Scientist: The target is a bacterial antibiotic biosynthesis monooxygenase domain protein: MHNVGDILWPESFRWRVAMTVIISGYLDFENPEDVPKLIASARPHIEGALSEEGCIAYSWTEDHLTRGRIWVYEEWSSSETLSAHLKSHWYTDMAGHLASYSMKPGAVVKKYRVDLEEPVYDEDGNPRGDFFTADG

The starting binder is a nanobody: QVQLQESGGGLVQAGGSLRLSCAASGSTSSLWSMGWYRQAPGKQRELVAVIVGSYTSYADSVKGRFTISRDNAKNTVYLQMDSLRPEDTAVYYCNALDAGPTWEEYWGQGTQVTVSS

Predicted starting complex, target first:
Amino acid sequence: MHNVGDILWPESFRWRVAMTVIISGYLDFENPEDVPKLIASARPHIEGALSEEGCIAYSWTEDHLTRGRIWVYEEWSSSETLSAHLKSHWYTDMAGHLASYSMKPGAVVKKYRVDLEEPVYDEDGNPRGDFFTADG
Amino acid sequence: QVQLQESGGGLVQAGGSLRLSCAASGSTSSLWSMGWYRQAPGKQRELVAVIVGSYTSYADSVKGRFTISRDNAKNTVYLQMDSLRPEDTAVYYCNALDAGPTWEEYWGQGTQVTVSS
């Protein structure tokens, strides 16, 4: 609720903060030799997702240490744009593509709501583990 | 907790047809995929067909002969097998992946399909 002078806003009005949502996780496949082919042939699905409103990042990459593992990284401008993606044919087409290979159980796919974002390096070029921007 | 029950296996002559059924019960609303694997004696289990939403996919060895479909009202997935060959002889297993927090996998008990020459 915002007050500007003596004007009261309606109860339903409130400021909204669009928070970036990060998706990070991995899927494992039974046949590691299929993973490069899977990723290469996923290009149309990846380009499609990247064309969606609010898609900032959409990446599927092979793990070089754990054979048969594919890492997923996505970045969406808000939970609303992520929700639209999850209802779209771009999501279902990618899901079908992944499922056409023999997937193992135990996938880990999580989402993170971002409340603060800043560079890792400060203006002097020092890597920082703390959050250091006053006005962000 | 999901239970899968296959049915419809049996003995059939080469060139014949069978229809397998897999009834899912329990907490089925979060199932992401359902599909069929098969395992012949002495061989590794292999993916035959899978359905995710309306998307279907098939092993090369069965394309054009097998069709996977789903009846959502009955929570049942079917495998229509036409133009059967002796090399299709195997135990057929229903499989499901649950997109819950830990992505659990469920298997049926299997149904024998035997194709005689």
């Amino acid at each position: 609720m915002h007050n500007v002078g003596d004007i009261l806003w309606p109860e339903s009005f409130r400021w909204r903060v669009a928070m970036t949502v990060i998706i990070s996780g991995y899927l494992d496949f039974e046949n590691p030799e299929d993973v490069p082919k899977l990723i290469a042939s996923a290009r149309p699905h990846i380009e499609g997702a990247l064309s969606e409103e609010g898609c900032i990042a959409y990446s599927w990459t092979e793990d070089h240490l754990t054979r048969g593992r594919i890492w997923v990284y996505e970045e969406w401008s808000s939970s609303e744009t992520l929700s639209a993606h999850l209802k779209s044919h771009w999501y279902t087409d990618m899901a079908g593509h992944l499922a056409s290979y023999s997937m193992k159980p135990g996938a880990v796919v999580k989402k993170y709501r971002v409340d603060l974002e800043e560079p890792v390096y400060d203006e002097d070029g020092n890597p920082r583990g703390d959050f250091f921007t006053a006005d962000g | 907790q999901v239970q899968l029950q296959e049915s419809g296996g049996g003995l059939v002559q080469a060139g014949g047809s069978l229809r397998l059924s897999c009834a899912a019960s329990g907490s089925t609303s979060s199932l992401w995929s359902m599909g069929w694997y098969r395992q012949a004696p002495g061989k590794q289990r292999e993916l035959v067909a899978v359905i995710v939403g309306s998307y279907t996919s098939y092993a090369d060895s069965v394309k054009g002969r097998f069709t996977i479909s789903r009846d959502n009202a009955k929570n049942t997935v079917y495998l229509q097998m036409d133009s059967l060959r002796p090399e299709d002889t195997a135990v057929y297993y229903c499989n499901a992946l649950d997109a819950g927090p830990t992505w659990e996998e469920y298997w049926g008990q299997g149904t024998q399909v035997t194709v005689s020459s």

How does it sit, numbering each chain sequentially rather than by an antibody scheme?

Colleague: It lies along a target helix and the loop and strand that follow. In CDR1, W32 hydrogen-bonds to target Y91 and rests against A95, A99 and M103. In CDR2, V50, Y55 and S57 meet target A99, G96 and S100 respectively. In CDR3, L97 touches target M103, E105 touches target P105, and W103 covers target G106 and A107, with a backbone hydrogen bond to G106. All structures and binding changes here are computed, not measured.

Scientist: The first round is E to Q at position 105, which touches target P105. Is binding up, down or flat?

Colleague: Far down, the prediction says. The variant has no reliable pose, so contacts cannot explain why removing the charge costs so much.

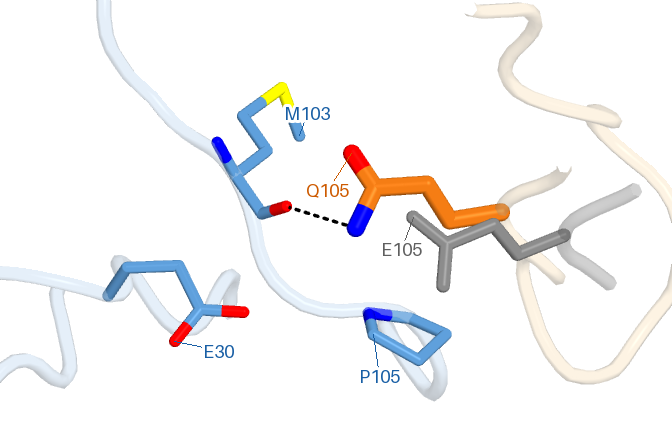
E to Q at position 105 near target M103 and P105, with the old side chain gray, the new one orange and target residues blue. Each close-up shows one of several predicted models, with close polar atoms joined by dashes; the text follows the consensus of the predictions, so the two can differ.

Scientist: Binder L97 leans on target M103. Tighter or looser after L to R at position 97?

Colleague: Much looser, as modelled, with no dependable placement. Leucine against methionine is a hydrophobic pairing, which a charged group probably spoils.

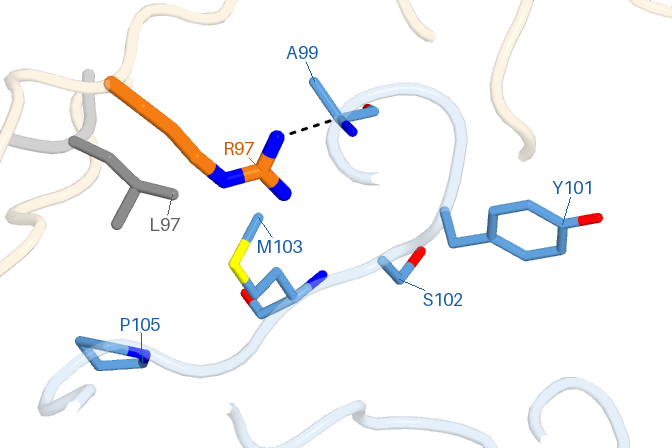
L to R at position 97, near target A99, M103 and P105.

Scientist: W to E at position 103, where the ring covers target G106 and A107: good idea or bad idea for binding?

Colleague: Bad idea; predicted binding drops steeply, and the pose becomes uncertain. Glutamate could still make the backbone hydrogen bond, so the likely loss is the broad ring lying over the strand.

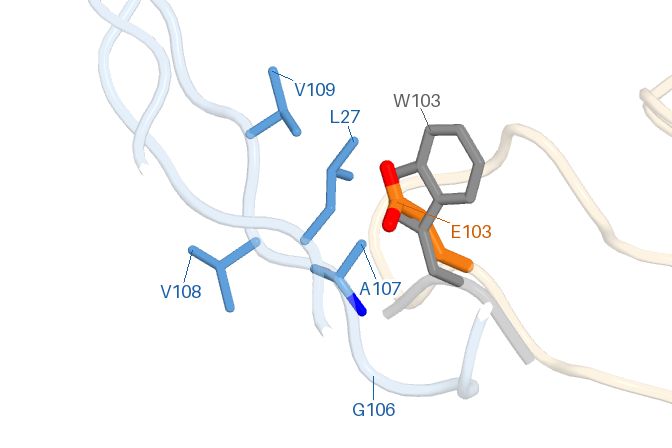
W to E at position 103, overlaid on the earlier pose, with target L27 and G106 to V109.

Scientist: Binder Y55 lies against target G96. How does Y to D at position 55 affect the bound state?

Colleague: The modelled bound state is strongly destabilised, leaving no trustworthy contacts. Glycine leaves the helix surface open, and a short, charged aspartate may cover it poorly.

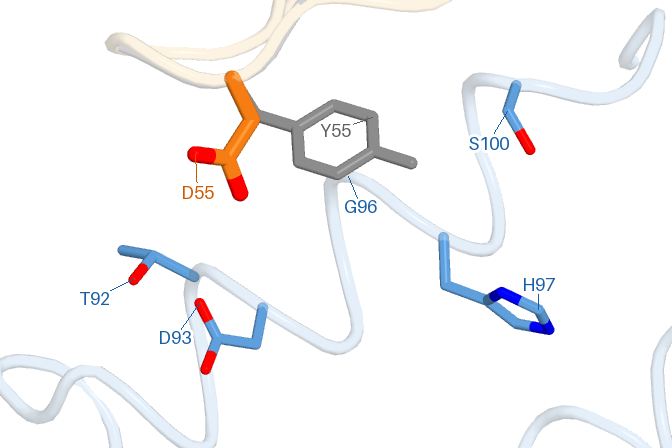
Y to D at position 55, overlaid on the earlier pose, with target T92, D93 and G96.

Scientist: Does binding rise after V to Y at position 50, which touches target A99?

Colleague: No, it is predicted to fall sharply. No clear pose emerges, but a large ring may not fit where valine meets the helix.

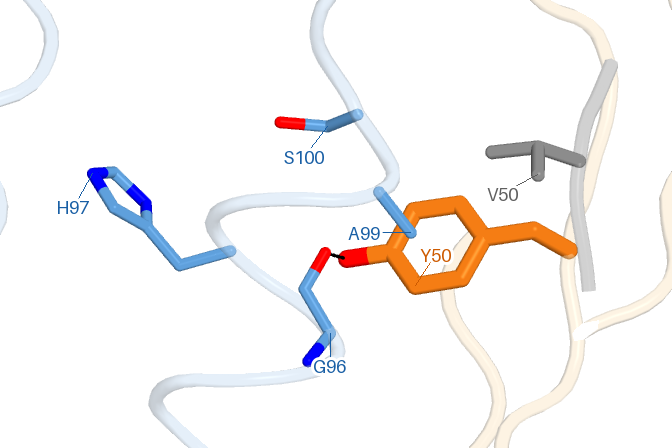
V to Y at position 50, near target G96, A99 and S100.

Scientist: Back to the leucine on target M103, with L to K at position 97. Up, down or flat?

Colleague: Down in the prediction, again without a settled pose. Lysine costs less than arginine, but both suggest that a positive charge is a poor partner for this methionine.

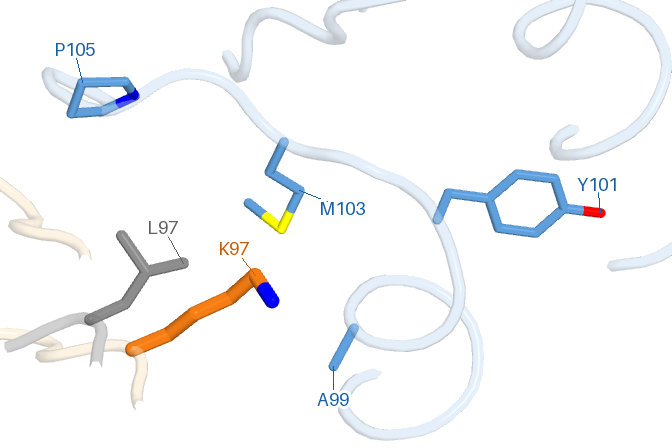
L to K at position 97, near target A99, M103 and P105.

Scientist: Binder W32 bonds to target Y91 and contacts A95, A99 and M103. Tighter or looser after W to E at position 32?

Colleague: Far looser, by the computation, and the binder cannot be placed with confidence. Glutamate presumably gives up both the ring's hydrogen-bond donor and its fit against a nonpolar patch.

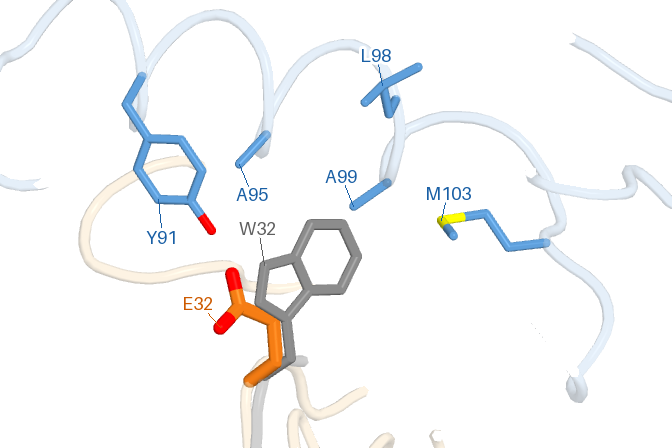
W to E at position 32, overlaid on the earlier pose, with target Y91, A95, A99 and M103.

Scientist: V to I at position 50, the contact with target A99 again: good idea or bad?

Colleague: Bad idea; expected binding drops heavily, with no reliable pose. Isoleucine adds just one carbon. Taken with tyrosine, that suggests there is little room beyond valine.

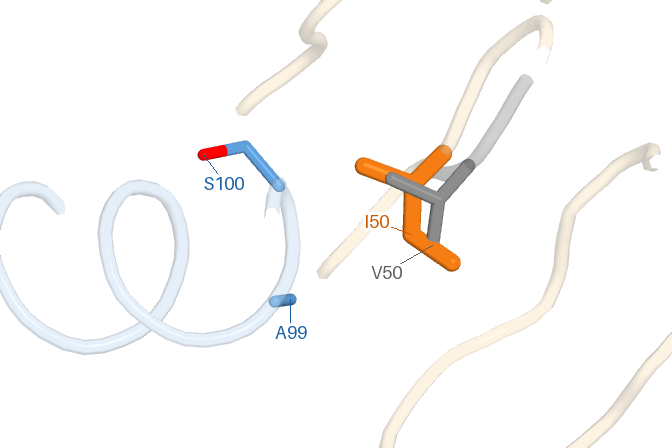
V to I at position 50, beside target A99 and S100.

Scientist: Binder P101 has no lasting contact with the target. What does P to Y at position 101 do to the bound state?

Colleague: It is predicted to be stabilised, and this variant replaces the start as the running best. The tyrosine only grazes target A107 and V108, but its neighbours shift. Binder T102 now meets target G106, while W103 gives up its packing there and gains a backbone hydrogen bond to target A107. Proline restricts the backbone, so replacing it may let CDR3 pair better with the target strand.

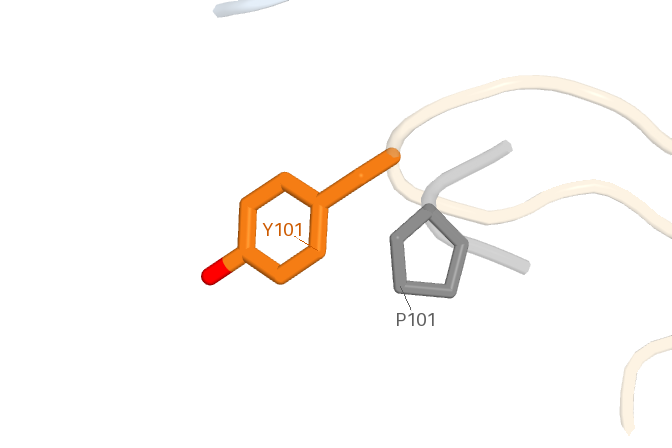
P to Y at position 101, with no target residue near enough to be drawn.

Scientist: On that background, does binding rise after T to V at position 102, now against target G106?

Colleague: Yes, computed binding rises, and the running best keeps both substitutions. Valine touches the same glycine, so the contacts alone do not explain the gain. It swaps threonine's hydroxyl for a methyl in a similar shape, which may be easier to bury.

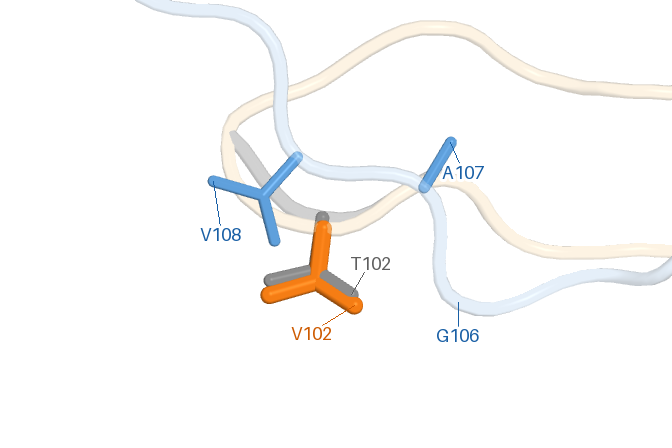
T to V at position 102, beside target G106, A107 and V108.

Scientist: Then V to F at position 102, replacing that valine on target G106. Up, down or flat?

Colleague: Down, as predicted by the modelling, so valine stays. Phenylalanine reaches target V108 as well as G106, while a contact between binder L47 and target Y101 disappears. The larger ring may nudge the binder out of its best fit.

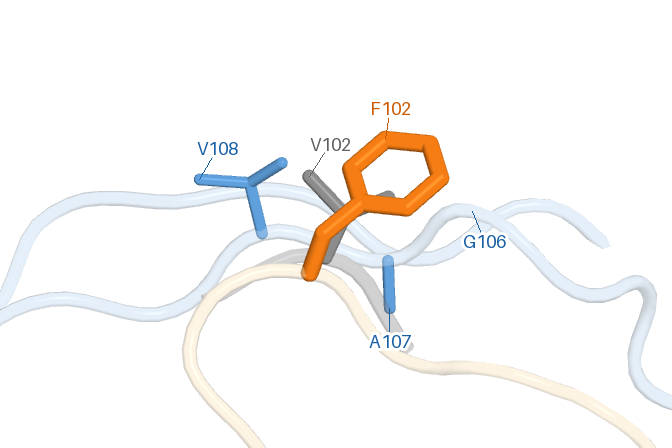
V to F at position 102, beside target G106, A107 and V108.

Scientist: Binder E105 still rests on target P105. Tighter or looser after E to Q at position 105, this time on the running best?

Colleague: Neither, really. Predicted binding is about the same, and glutamate stays. Glutamine keeps the contact with target P105 and hydrogen-bonds to the backbone of target M103. The altered CDR3 may accommodate a substitution that the starting design could not.

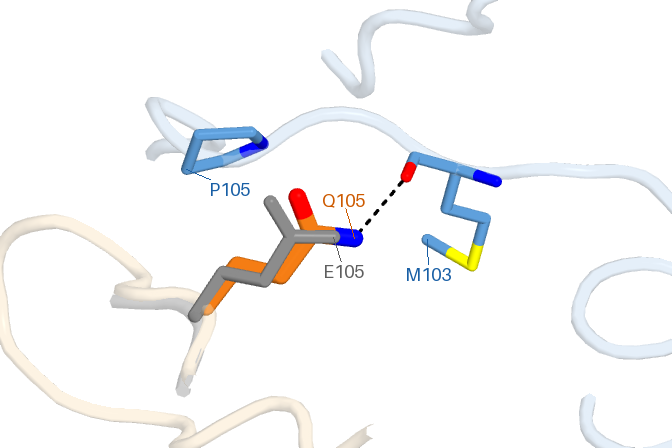
E to Q at position 105, beside target M103 and P105.

Scientist: E to P at position 105, at that same contact with target P105: good idea or bad?

Colleague: Bad idea; modelled binding drops a long way, and no convincing pose remains. Proline lacks a backbone NH and limits how the chain bends, which could distort CDR3 near its pairing with the strand.

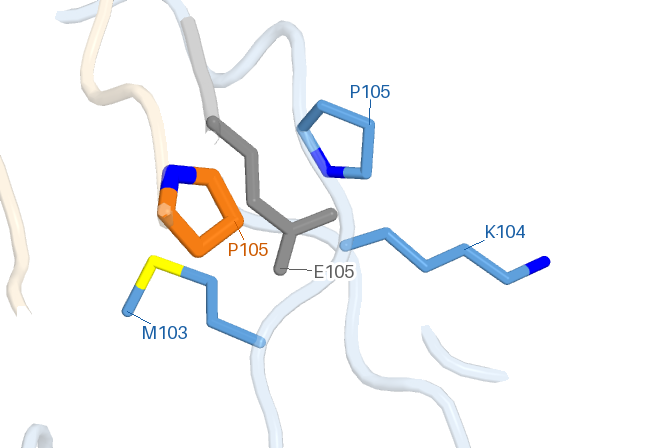
E to P at position 105, near target M103, K104 and P105.

Scientist: How would you characterise the bound state after Y to Q at position 55, where tyrosine covers target G96?

Colleague: It is stabilised in the prediction, and the substitution joins the running best. Glutamine still touches target G96, reaches T92 and hydrogen-bonds to D93. Binder V52 gains a contact with target A99, while binder L47 loses its contact with target Y101. A neutral amide can donate a hydrogen bond to D93, whereas aspartate would tend to repel it, which may explain their opposite outcomes.

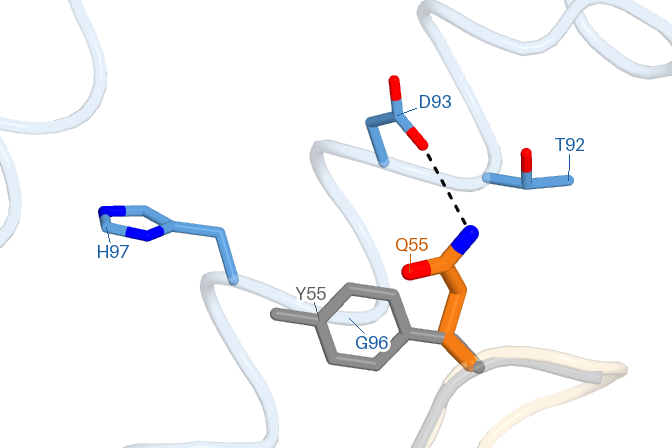
Y to Q at position 55, near target T92, D93 and G96.

Scientist: With Q55 in place, does binding rise after E to Q at position 105, the residue against target P105?

Colleague: No, predicted binding falls sharply, and glutamate is kept. There is no dependable pose to explain it. The same substitution is neutral in one background and very costly in two, so its tolerance seems to depend on the rest of the binder.

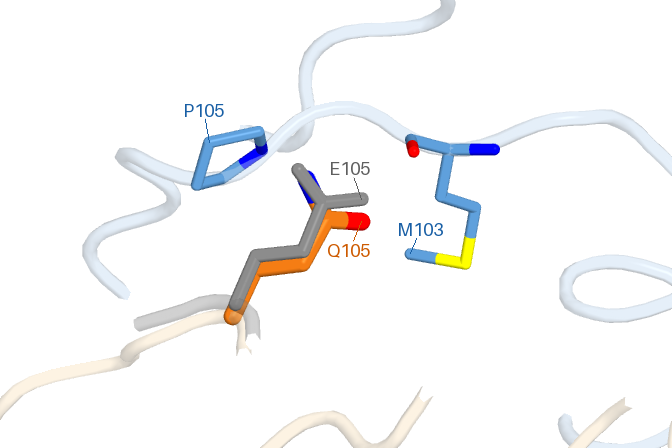
E to Q at position 105, overlaid on the earlier pose, with target M103 and P105.

Scientist: Which design is best overall?

Colleague: The one carrying P to Y at position 101, T to V at position 102 and Y to Q at position 55. It is predicted to bind far better than the start, with a confidently modelled interface. Its sequence is: QVQLQESGGGLVQAGGSLRLSCAASGSTSSLWSMGWYRQAPGKQRELVAVIVGSQTSYADSVKGRFTISRDNAKNTVYLQMDSLRPEDTAVYYCNALDAGYVWEEYWGQGTQVTVSS

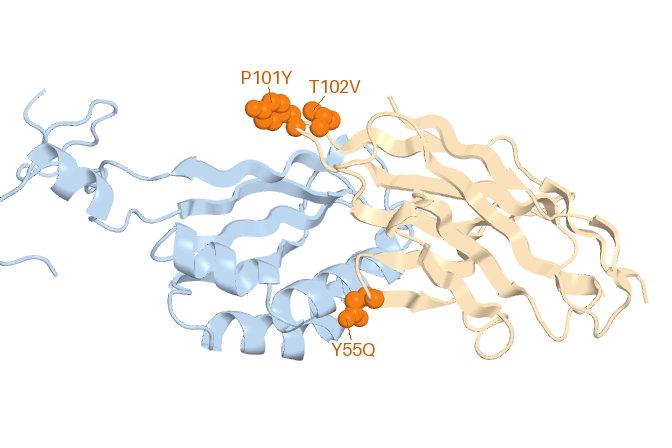
The whole final complex, with the target pale blue, the binder pale orange and side chains that differ from the start as orange spheres.

Scientist: So what does this target want from a binder?

Colleague: Along the helix, the predictions favor tryptophan at binder position 32 for target Y91 and the nonpolar patch beside it, compact valine at 50 against target A99, and glutamine at 55 to bond with target D93. Binder V52, L47 and S57 add packing on target A99 and S100.

At the target loop, they favor hydrophobic leucine at 97 against M103 and glutamate at 105 against P105, with binder Y37 hydrogen-bonding to target S102. At the strand, they favor tyrosine over proline at 101, a small nonpolar valine at 102, and tryptophan at 103, which rests on target L27 and A107 and pairs its backbone with G106 and A107.

They argue against charges replacing the hydrophobic residues at binder positions 32, 97 and 103, aspartate at 55, extra bulk at 50 or 102, and proline at 105, where even glutamine is at best neutral.